# Single edits to a minibinder against a plant E2 ubiquitin-conjugating enzyme

The starting design was a 90-residue minibinder that laid its third and fourth helices, and the loop between them, against an E2 ubiquitin-conjugating enzyme from flowering plants (Mesangiospermae). It covered the target's N-terminal helix and a neighbouring strand and loop. All structures and outcomes were computed rather than measured, with each effect judged by comparing predicted interfaces.

Target sequence: MSTPAKKRLMRDFKRLQQDPPAGISGAPYDSNIMLWNAVIFGPDDTPWDGGTFKMTLQFSEDYPNKPPRVHFVSRMFHPNIYADGSICLDILQNQWSPIYDVAAILTSIQSLLSDPNPNSPANSEAARLFSENKRDYNRKVREIVEQSWTAD

Starting design: SLRGLSREELEAKIAEAIKAGDPEAFVAIIEALADYSDSALIVKVMLESVKDGEIKVDIARNIIKKYLSKEIPDEDADKLADALIKYVQQ

Predicted complex (target, then binder):
Amino acid sequence: MSTPAKKRLMRDFKRLQQDPPAGISGAPYDSNIMLWNAVIFGPDDTPWDGGTFKMTLQFSEDYPNKPPRVHFVSRMFHPNIYADGSICLDILQNQWSPIYDVAAILTSIQSLLSDPNPNSPANSEAARLFSENKRDYNRKVREIVEQSWTAD
Amino acid sequence: SLRGLSREELEAKIAEAIKAGDPEAFVAIIEALADYSDSALIVKVMLESVKDGEIKVDIARNIIKKYLSKEIPDEDADKLADALIKYVQQ
């Protein structure tokens, strides 16, 4: 039975398939419109370049009035990404708006990779290196990029 | 009616419809499966979008094949995707 959330997600899916933002892909997983797999490619001109970062999005029947739960499956090293892969990003929390669709969510997360928020640290070591030792930060990010190429 | 049938029974009816070349039967089966499966619902929406000109046929065909393969054997899914696309474009 099609629900309002599923109807909106099918609209988001069609838009994402026909006009994907650069470096972004996503689709319903395992015959479930409410559960998506997504990939964000690391942006050019950043240490993330060449990375393929896998994510899941879990939607509720309150979508788009509530954001999905989003987390990275790939291992990450980033000031605003927790060790369990969850993301400290305002549009996924208190700044959510129903006008955001799946493409906007994924694009915002991609932008977060290259533009960390110093006021919302989720990984203190990554935040410290980003502010105090950019060379070592970039080296660790490049290690994460290489790790993203394996299935695990 | 089709709503009372198991998935295995619906798969058998798809095979019969493929053999008979009956696209109306295909559509009815997909609509019955859509009540029980998001994959079938995705296929139904994609076919509607092709009919209405809202999606490129190549994109829709790939999606239809992918999600039909979750409901029926791959060989049947491939043949059915082609038949359904041709049918809704008439």

On binder helix 3, Asp38 and Ser39 made polar contacts with target Lys6 and Ser31, while Leu41, Ile42 and Val45 covered the patch around target Met10 and Ile33. Binder Met46, Ser49 and Glu54 gathered around target Lys14. On helix 4, Ile59 and Ile63 lay along the target helix, and Tyr67 reached the backbone of target Pro28.

Each trial made one edit to the incumbent, the best design up to that point, and was compared with it.

## Trial 1: E54W

Binder Glu54, in the connecting loop, formed a salt bridge with target Lys14 and a hydrogen bond from its backbone to target Gln18. Predicted affinity for E54W was severely compromised. The variant could not be placed reliably on the target, possibly because tryptophan added bulk while removing the charge that paired with the lysine.

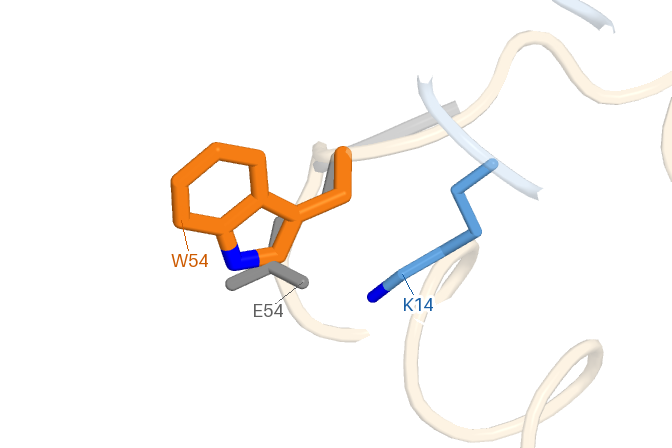
E54W laid onto the earlier design's pose near target Lys14, with the old side chain gray, the new one orange and the target blue. In every panel, a dashed line is a polar contact in that particular model; the text follows the consensus of the predictions, so the two can differ.

## Trial 2: I59Y

Binder Ile59, on helix 4, rested against target Gln17 and Gln18. In short, I59Y was predicted to bind worse. Its position on the target was uncertain, but a ring may have fitted against the glutamines less well than the compact aliphatic side chain.

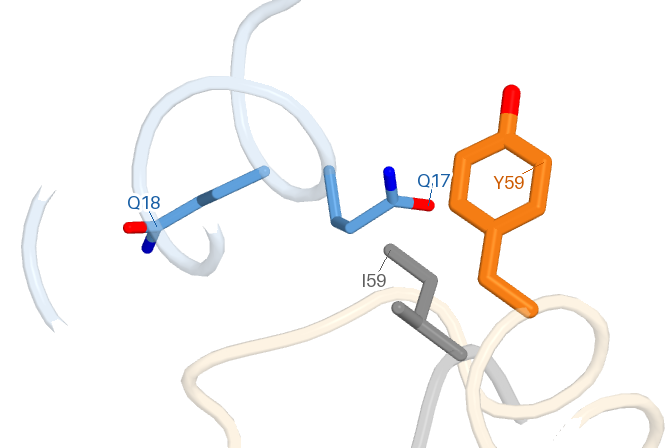
I59Y beside target Gln17 and Gln18.

## Trial 3: D38N

Binder Asp38 formed a salt bridge with target Lys6, lay against target Asn32 and Ile33, and hydrogen-bonded to the latter's backbone. Carrying D38N, the modelled complex appeared far less stable than the incumbent, and no dependable arrangement emerged. Asparagine has nearly the shape of aspartate but is neutral, which suggested that the negative charge mattered.

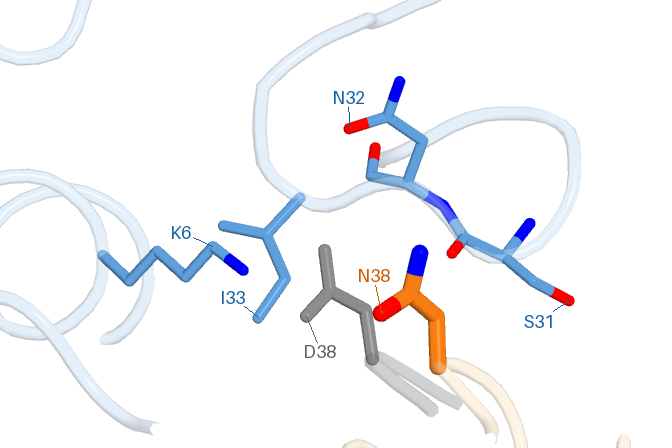
D38N laid onto the earlier design's pose, with target Lys6, Ser31, Asn32 and Ile33.

## Trial 4: D38M

Methionine replaced binder Asp38, the helix 3 partner of target Lys6. Against the incumbent, the D38M variant was predicted to bind far more weakly. Its contacts could not be assigned, though a flexible, nonpolar side chain was presumably a poor substitute for a carboxylate facing a lysine and an exposed backbone.

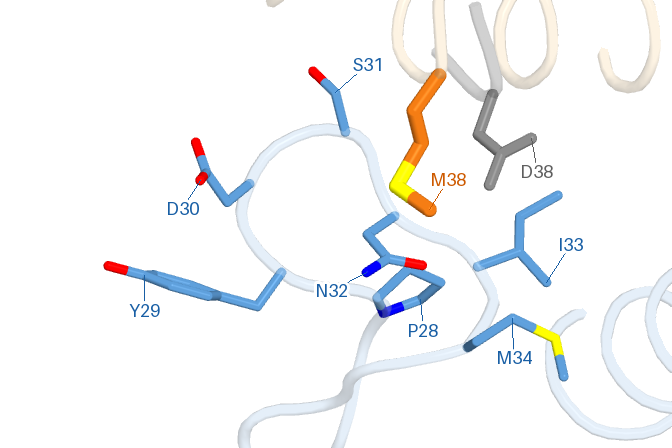
D38M laid onto the earlier design's pose, with target residues Pro28 to Met34.

## Trial 5: D38L

Binder Asp38, next to target Asn32 and Ile33, was changed to the similarly branched leucine. Computed affinity for D38L fell sharply, and the binder had no well-defined placement. A hydrophobic side chain apparently could not make up for the lost polar bonds, even beside an isoleucine.

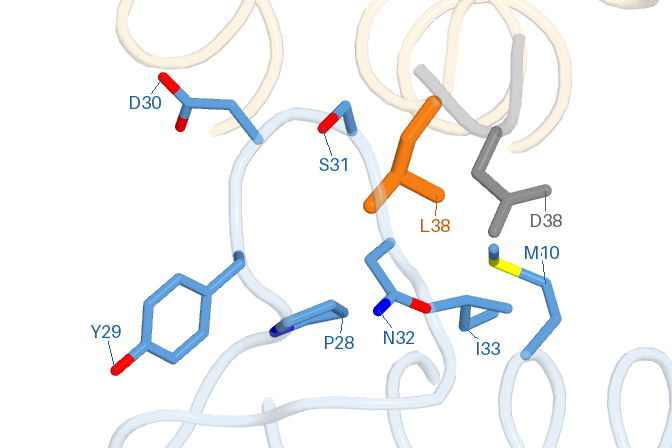
D38L with target Met10 and residues Pro28 to Ile33.

## Trial 6: D35E

Binder Asp35, on helix 2, only grazed target Met1. The prediction for D35E, in brief, was better binding, and it became the incumbent. Binder Glu35 and Ala34 both gained backbone-to-backbone hydrogen bonds with target Met1. Because these bonds did not involve the side chain, its role was probably indirect: glutamate favours helices more than aspartate does and may have helped position this stretch.

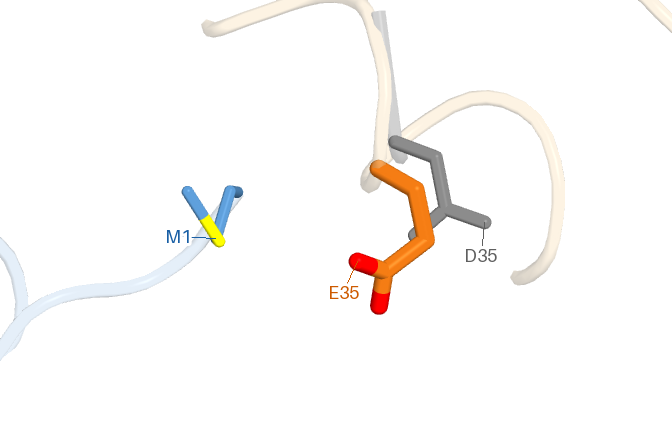
D35E beside target Met1.

## Trial 7: L41F

Binder Leu41, on helix 3, touched target Ser2 and Ile33. With L41F, the predicted complex appeared about as stable as the incumbent, and the edit was not kept. Phenylalanine retained those contacts and reached target Met10, while binder Ala34 lost its bond to target Met1. The site seemed to have room for a larger hydrophobic group, with gain and loss perhaps cancelling.

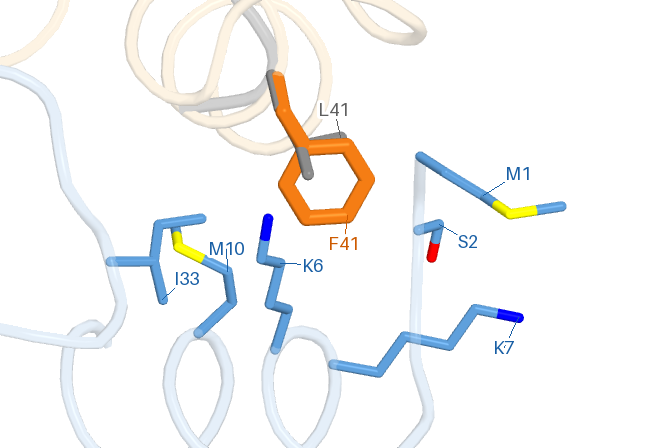
L41F among target residues including Ser2, Met10 and Ile33.

## Trial 8: I42Y

Binder Ile42, on helix 3, sat among target Met10, Pro28 and Ile33. Relative to the incumbent, I42Y was expected to bind far more weakly. The tyrosine reached target Phe13 and Asp30 but left Ile33. Binder Met46 also met target Phe13, and binder Lys66 formed a salt bridge with target Asp30. However, binder Ala34 and Ser39 lost their hydrogen bonds, and Asp38 fitted less closely against target Lys6. The large, polar-tipped ring probably disturbed its neighbours more than the added contacts could repay.

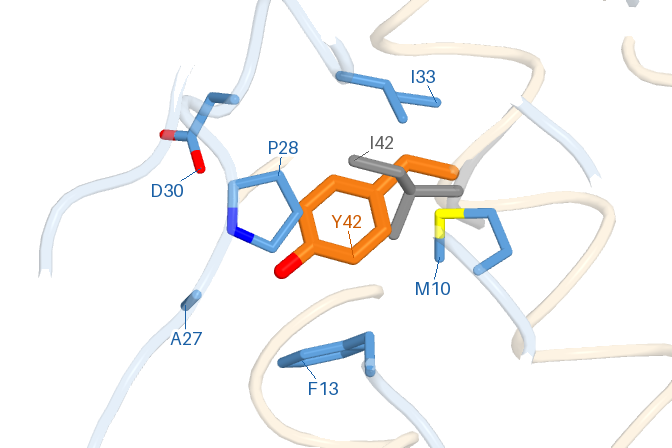
I42Y with target Met10, Phe13, Ala27, Pro28, Asp30 and Ile33.

## Trial 9: D38Y

In the incumbent, binder Asp38 lay against target Lys6, Asn32 and Ile33, with its salt bridge and hydrogen bond intact. Predicted affinity for D38Y was greatly reduced. No trustworthy binding geometry resulted; the tyrosine hydroxyl, neutral and far from the main chain, was unlikely to reproduce the bonds of the short carboxylate.

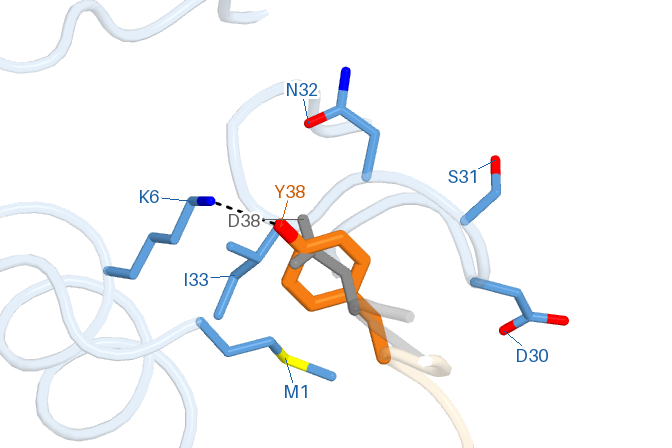
D38Y with target Met1, Lys6 and residues Asp30 to Ile33.

## Trial 10: D38F

Phenylalanine took the place of binder Asp38 between target Lys6 and Ile33. Put briefly, D38F was predicted to bind far worse. The way the chains met was unresolved, and the resemblance to D38Y suggested that a ring could not stand in for the acid, with or without a hydroxyl.

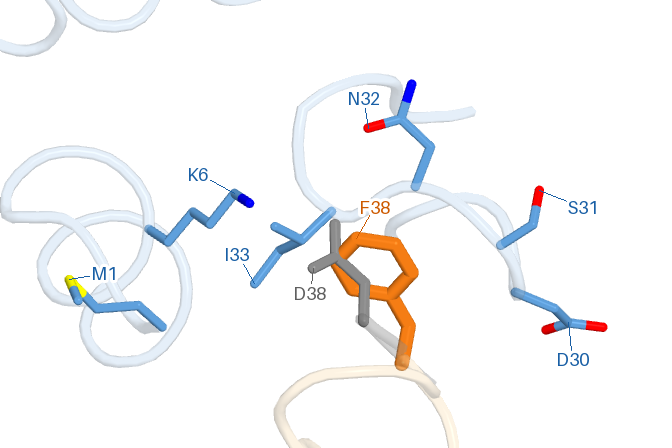
D38F with target Met1, Lys6 and residues Asp30 to Ile33.

## Trial 11: I59H

Binder Ile59, in contact with target Gln17 and Gln18, was changed to histidine. Carrying I59H, the modelled complex appeared less stable than the incumbent. Histidine hydrogen-bonded to target Gln17 but no longer touched Gln18. Binder Met46 gained target Phe13, whereas binder Ala34 and Ser49 lost their hydrogen bonds and Leu41 left target Ser2. Together with I59Y, this implied that aliphatic packing suited the site better than a polar ring.

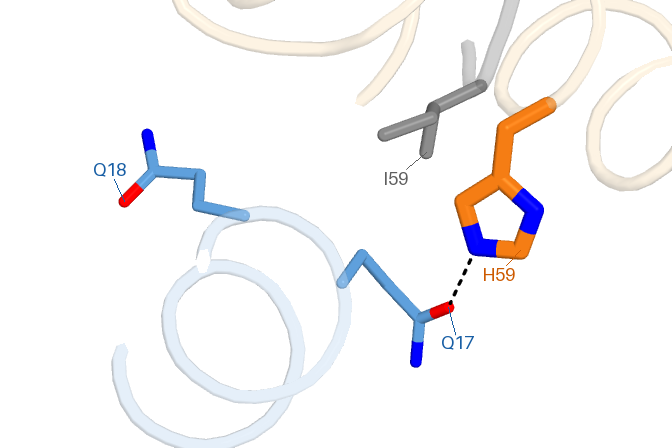
I59H beside target Gln17 and Gln18.

## Trial 12: S49K

Binder Ser49, on helix 3, hydrogen-bonded to target Lys14. Compared with the incumbent, S49K was computed to bind much more weakly. The variant could not be positioned with confidence. A long, positive side chain may have crowded and repelled the target lysine.

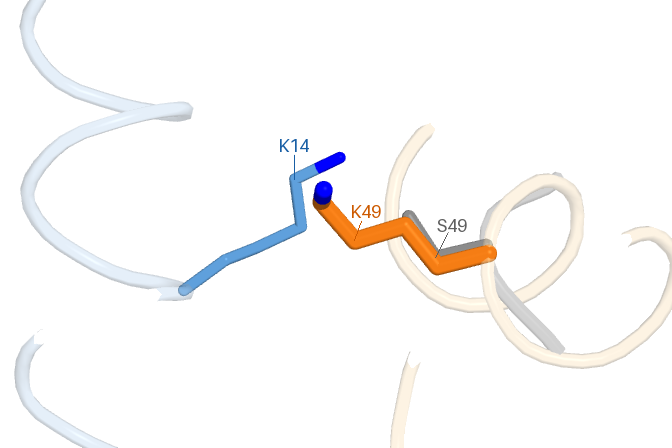
S49K laid onto the earlier design's pose, with target Lys14.

## Trial 13: D38I

Isoleucine replaced binder Asp38, which bonded to target Lys6 and the Ile33 backbone. Modelled affinity for D38I was heavily compromised. The new side chain lay along target Asp30 to Ile33 but made neither bond, and binder Ala34, Glu35 and Ser39 lost their hydrogen bonds too. Binder Leu41 and Ile42 gained contact with target Met10 and Phe13, respectively, which apparently did not offset the polar losses.

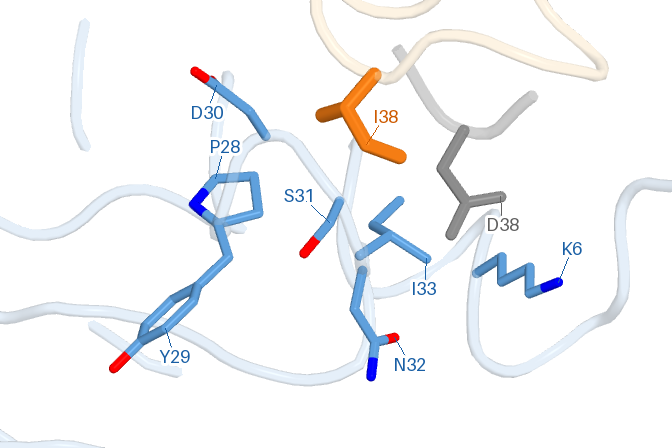
D38I with target Lys6 and residues Pro28 to Ile33.

## Trial 14: D38A

Binder Asp38, touching target Lys6, Asn32 and Ile33, was trimmed to alanine. In short, D38A was expected to bind worse. The binder shifted, bringing Ala38 against target Asp30 and Ile33, with a backbone-to-backbone hydrogen bond to Asp30. Binder Ser39 switched from target Ser31 to Asp30, binder Leu41 and Ile42 reached target Met10 and Phe13, and the bonds to target Met1 disappeared. Alanine's small size may have allowed this partial compensation, making the loss milder than with the larger replacements.

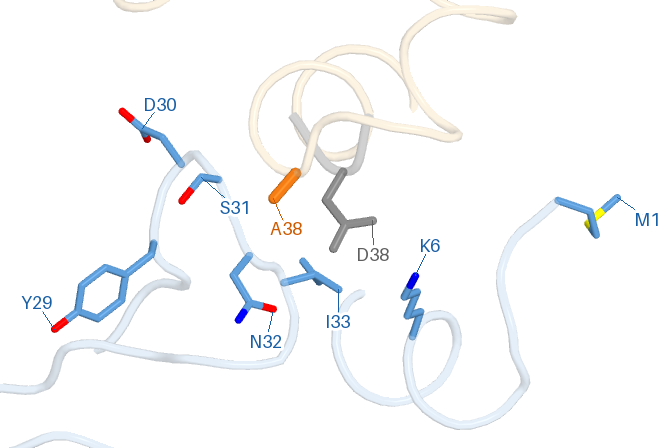
D38A with target Met1, Lys6 and residues Tyr29 to Ile33.

## Trial 15: E54Y

Binder Glu54, which linked the loop to target Lys14 and Gln18, was changed to tyrosine. With E54Y, the computed complex appeared far less stable than the incumbent and had no reliable structure. As with tryptophan, the lost salt bridge was a plausible cause, although an effect of aromatic bulk could not be separated from it.

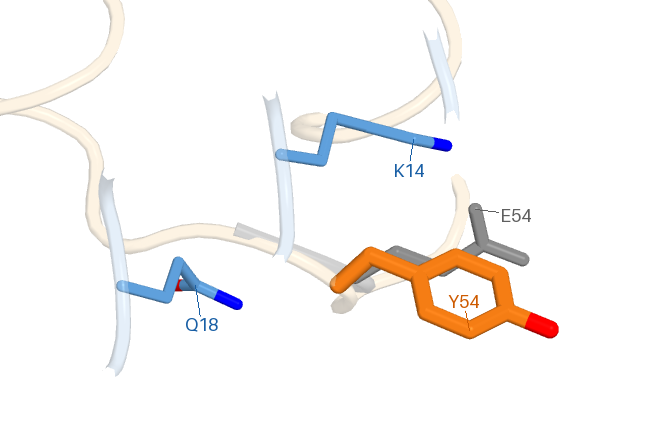
E54Y laid onto the earlier design's pose, with target Lys14 and Gln18.

## Trial 16: D38H

Histidine was substituted for binder Asp38, opposite target Lys6 and Ile33. The D38H variant was predicted to bind far more weakly than the incumbent, and its placement remained in doubt. Histidine can form hydrogen bonds but offers no negative charge, so the result agreed with D38N in suggesting that polarity alone was insufficient.

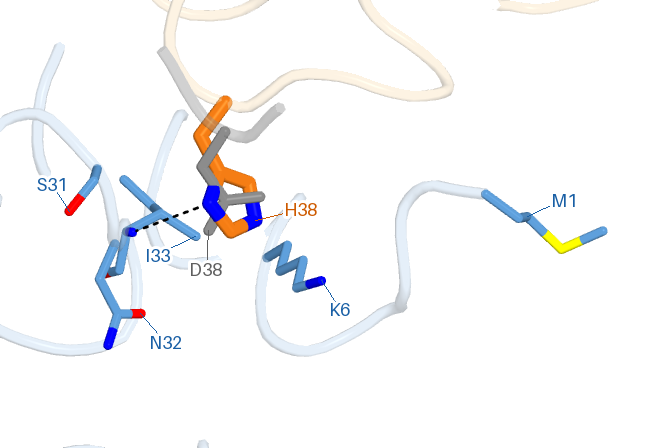
D38H with target Met1, Lys6, Ser31, Asn32 and Ile33.

## Trial 17: Y67W

Binder Tyr67, on helix 4, hydrogen-bonded to the backbone of target Pro28. Predicted affinity for Y67W was reduced. Tryptophan made no consistent contact with the target, binder Ile42 parted from target Pro28, and binder Ala34 and Ser39 lost their hydrogen bonds. The indole probably could not put its donor where the tyrosine hydroxyl had been.

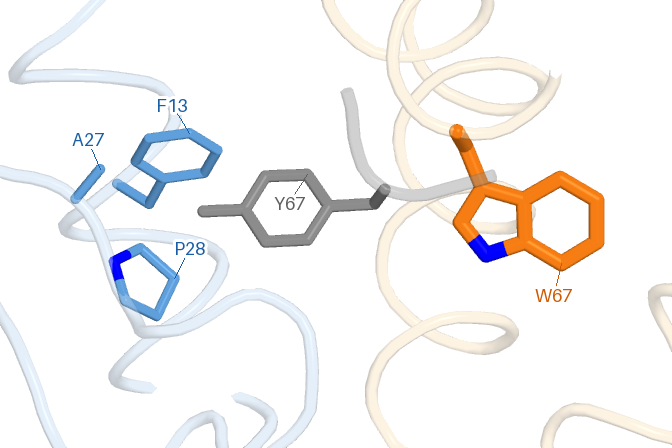
Y67W with target Phe13, Ala27 and Pro28.

## Trial 18: V45Y

Binder Val45, on helix 3, rested on target Met10. The prediction for V45Y, in brief, was better binding, and the edit was kept. Tyrosine retained that contact and also lay against target Lys14, forming a hydrogen bond to it. Binder Leu41 took over from Ile42 in touching target Met10, and binder Met46 reached target Phe13. The ring likely suited the site because it could span a turn of the target helix while offering a hydroxyl to the lysine.

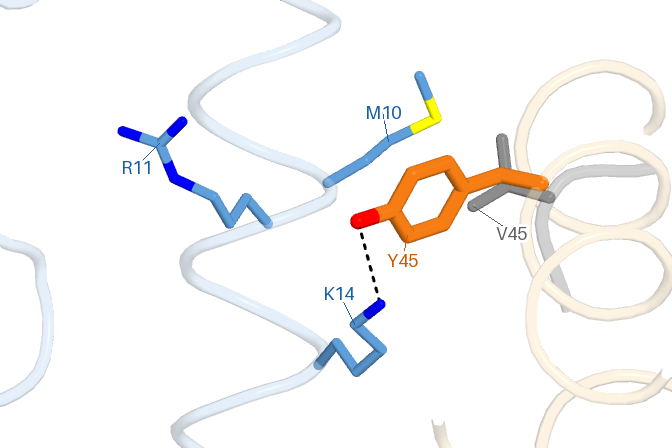
V45Y with target Met10, Arg11 and Lys14.

## The final design: D35E/V45Y

The best design carried D35E/V45Y and was predicted to bind far better than the starting design.

Final sequence: SLRGLSREELEAKIAEAIKAGDPEAFVAIIEALAEYSDSALIVKYMLESVKDGEIKVDIARNIIKKYLSKEIPDEDADKLADALIKYVQQ

Its interface was modelled with confidence. Alongside the contacts of the edited residues, it included binder Ile55 against target Lys14, binder Tyr67 against target Phe13, and a salt bridge from binder Lys70 to target Asp30.

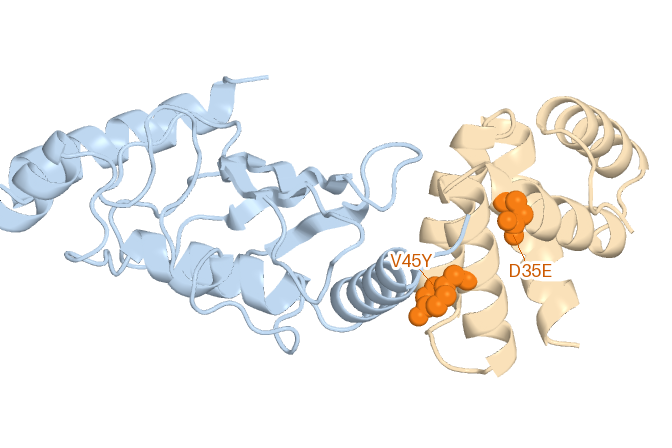
The whole final complex, with the target pale blue, the binder pale orange and the side chains changed by D35E/V45Y as orange spheres.

## What this target wants from a binder

The predictions favoured acidic anchors on either side of a hydrophobic centre. The best supported was binder Asp38, which paired with target Lys6 and bonded to the Ile33 backbone. Every replacement tried there lowered predicted binding, although glutamate was not tested. On the other side, target Lys14 was best served by acidic Glu54 and small, polar Ser49 on the binder. Aromatics at 54 and lysine at 49 were changes to avoid.

In the centre, the predicted value of a ring depended on its position. Tyrosine helped at binder position 45, where it spanned target Met10 and Lys14, and phenylalanine was tolerated at 41. Isoleucine was preferred to the rings tried at 42 and 59, and tyrosine to tryptophan at 67. At the edge, binder Glu35 was favoured over aspartate and came with backbone bonding to target Met1. Overall, the predictions favoured added contact that left the existing salt bridges and hydrogen bonds in place, and did not reward extra packing gained at their expense.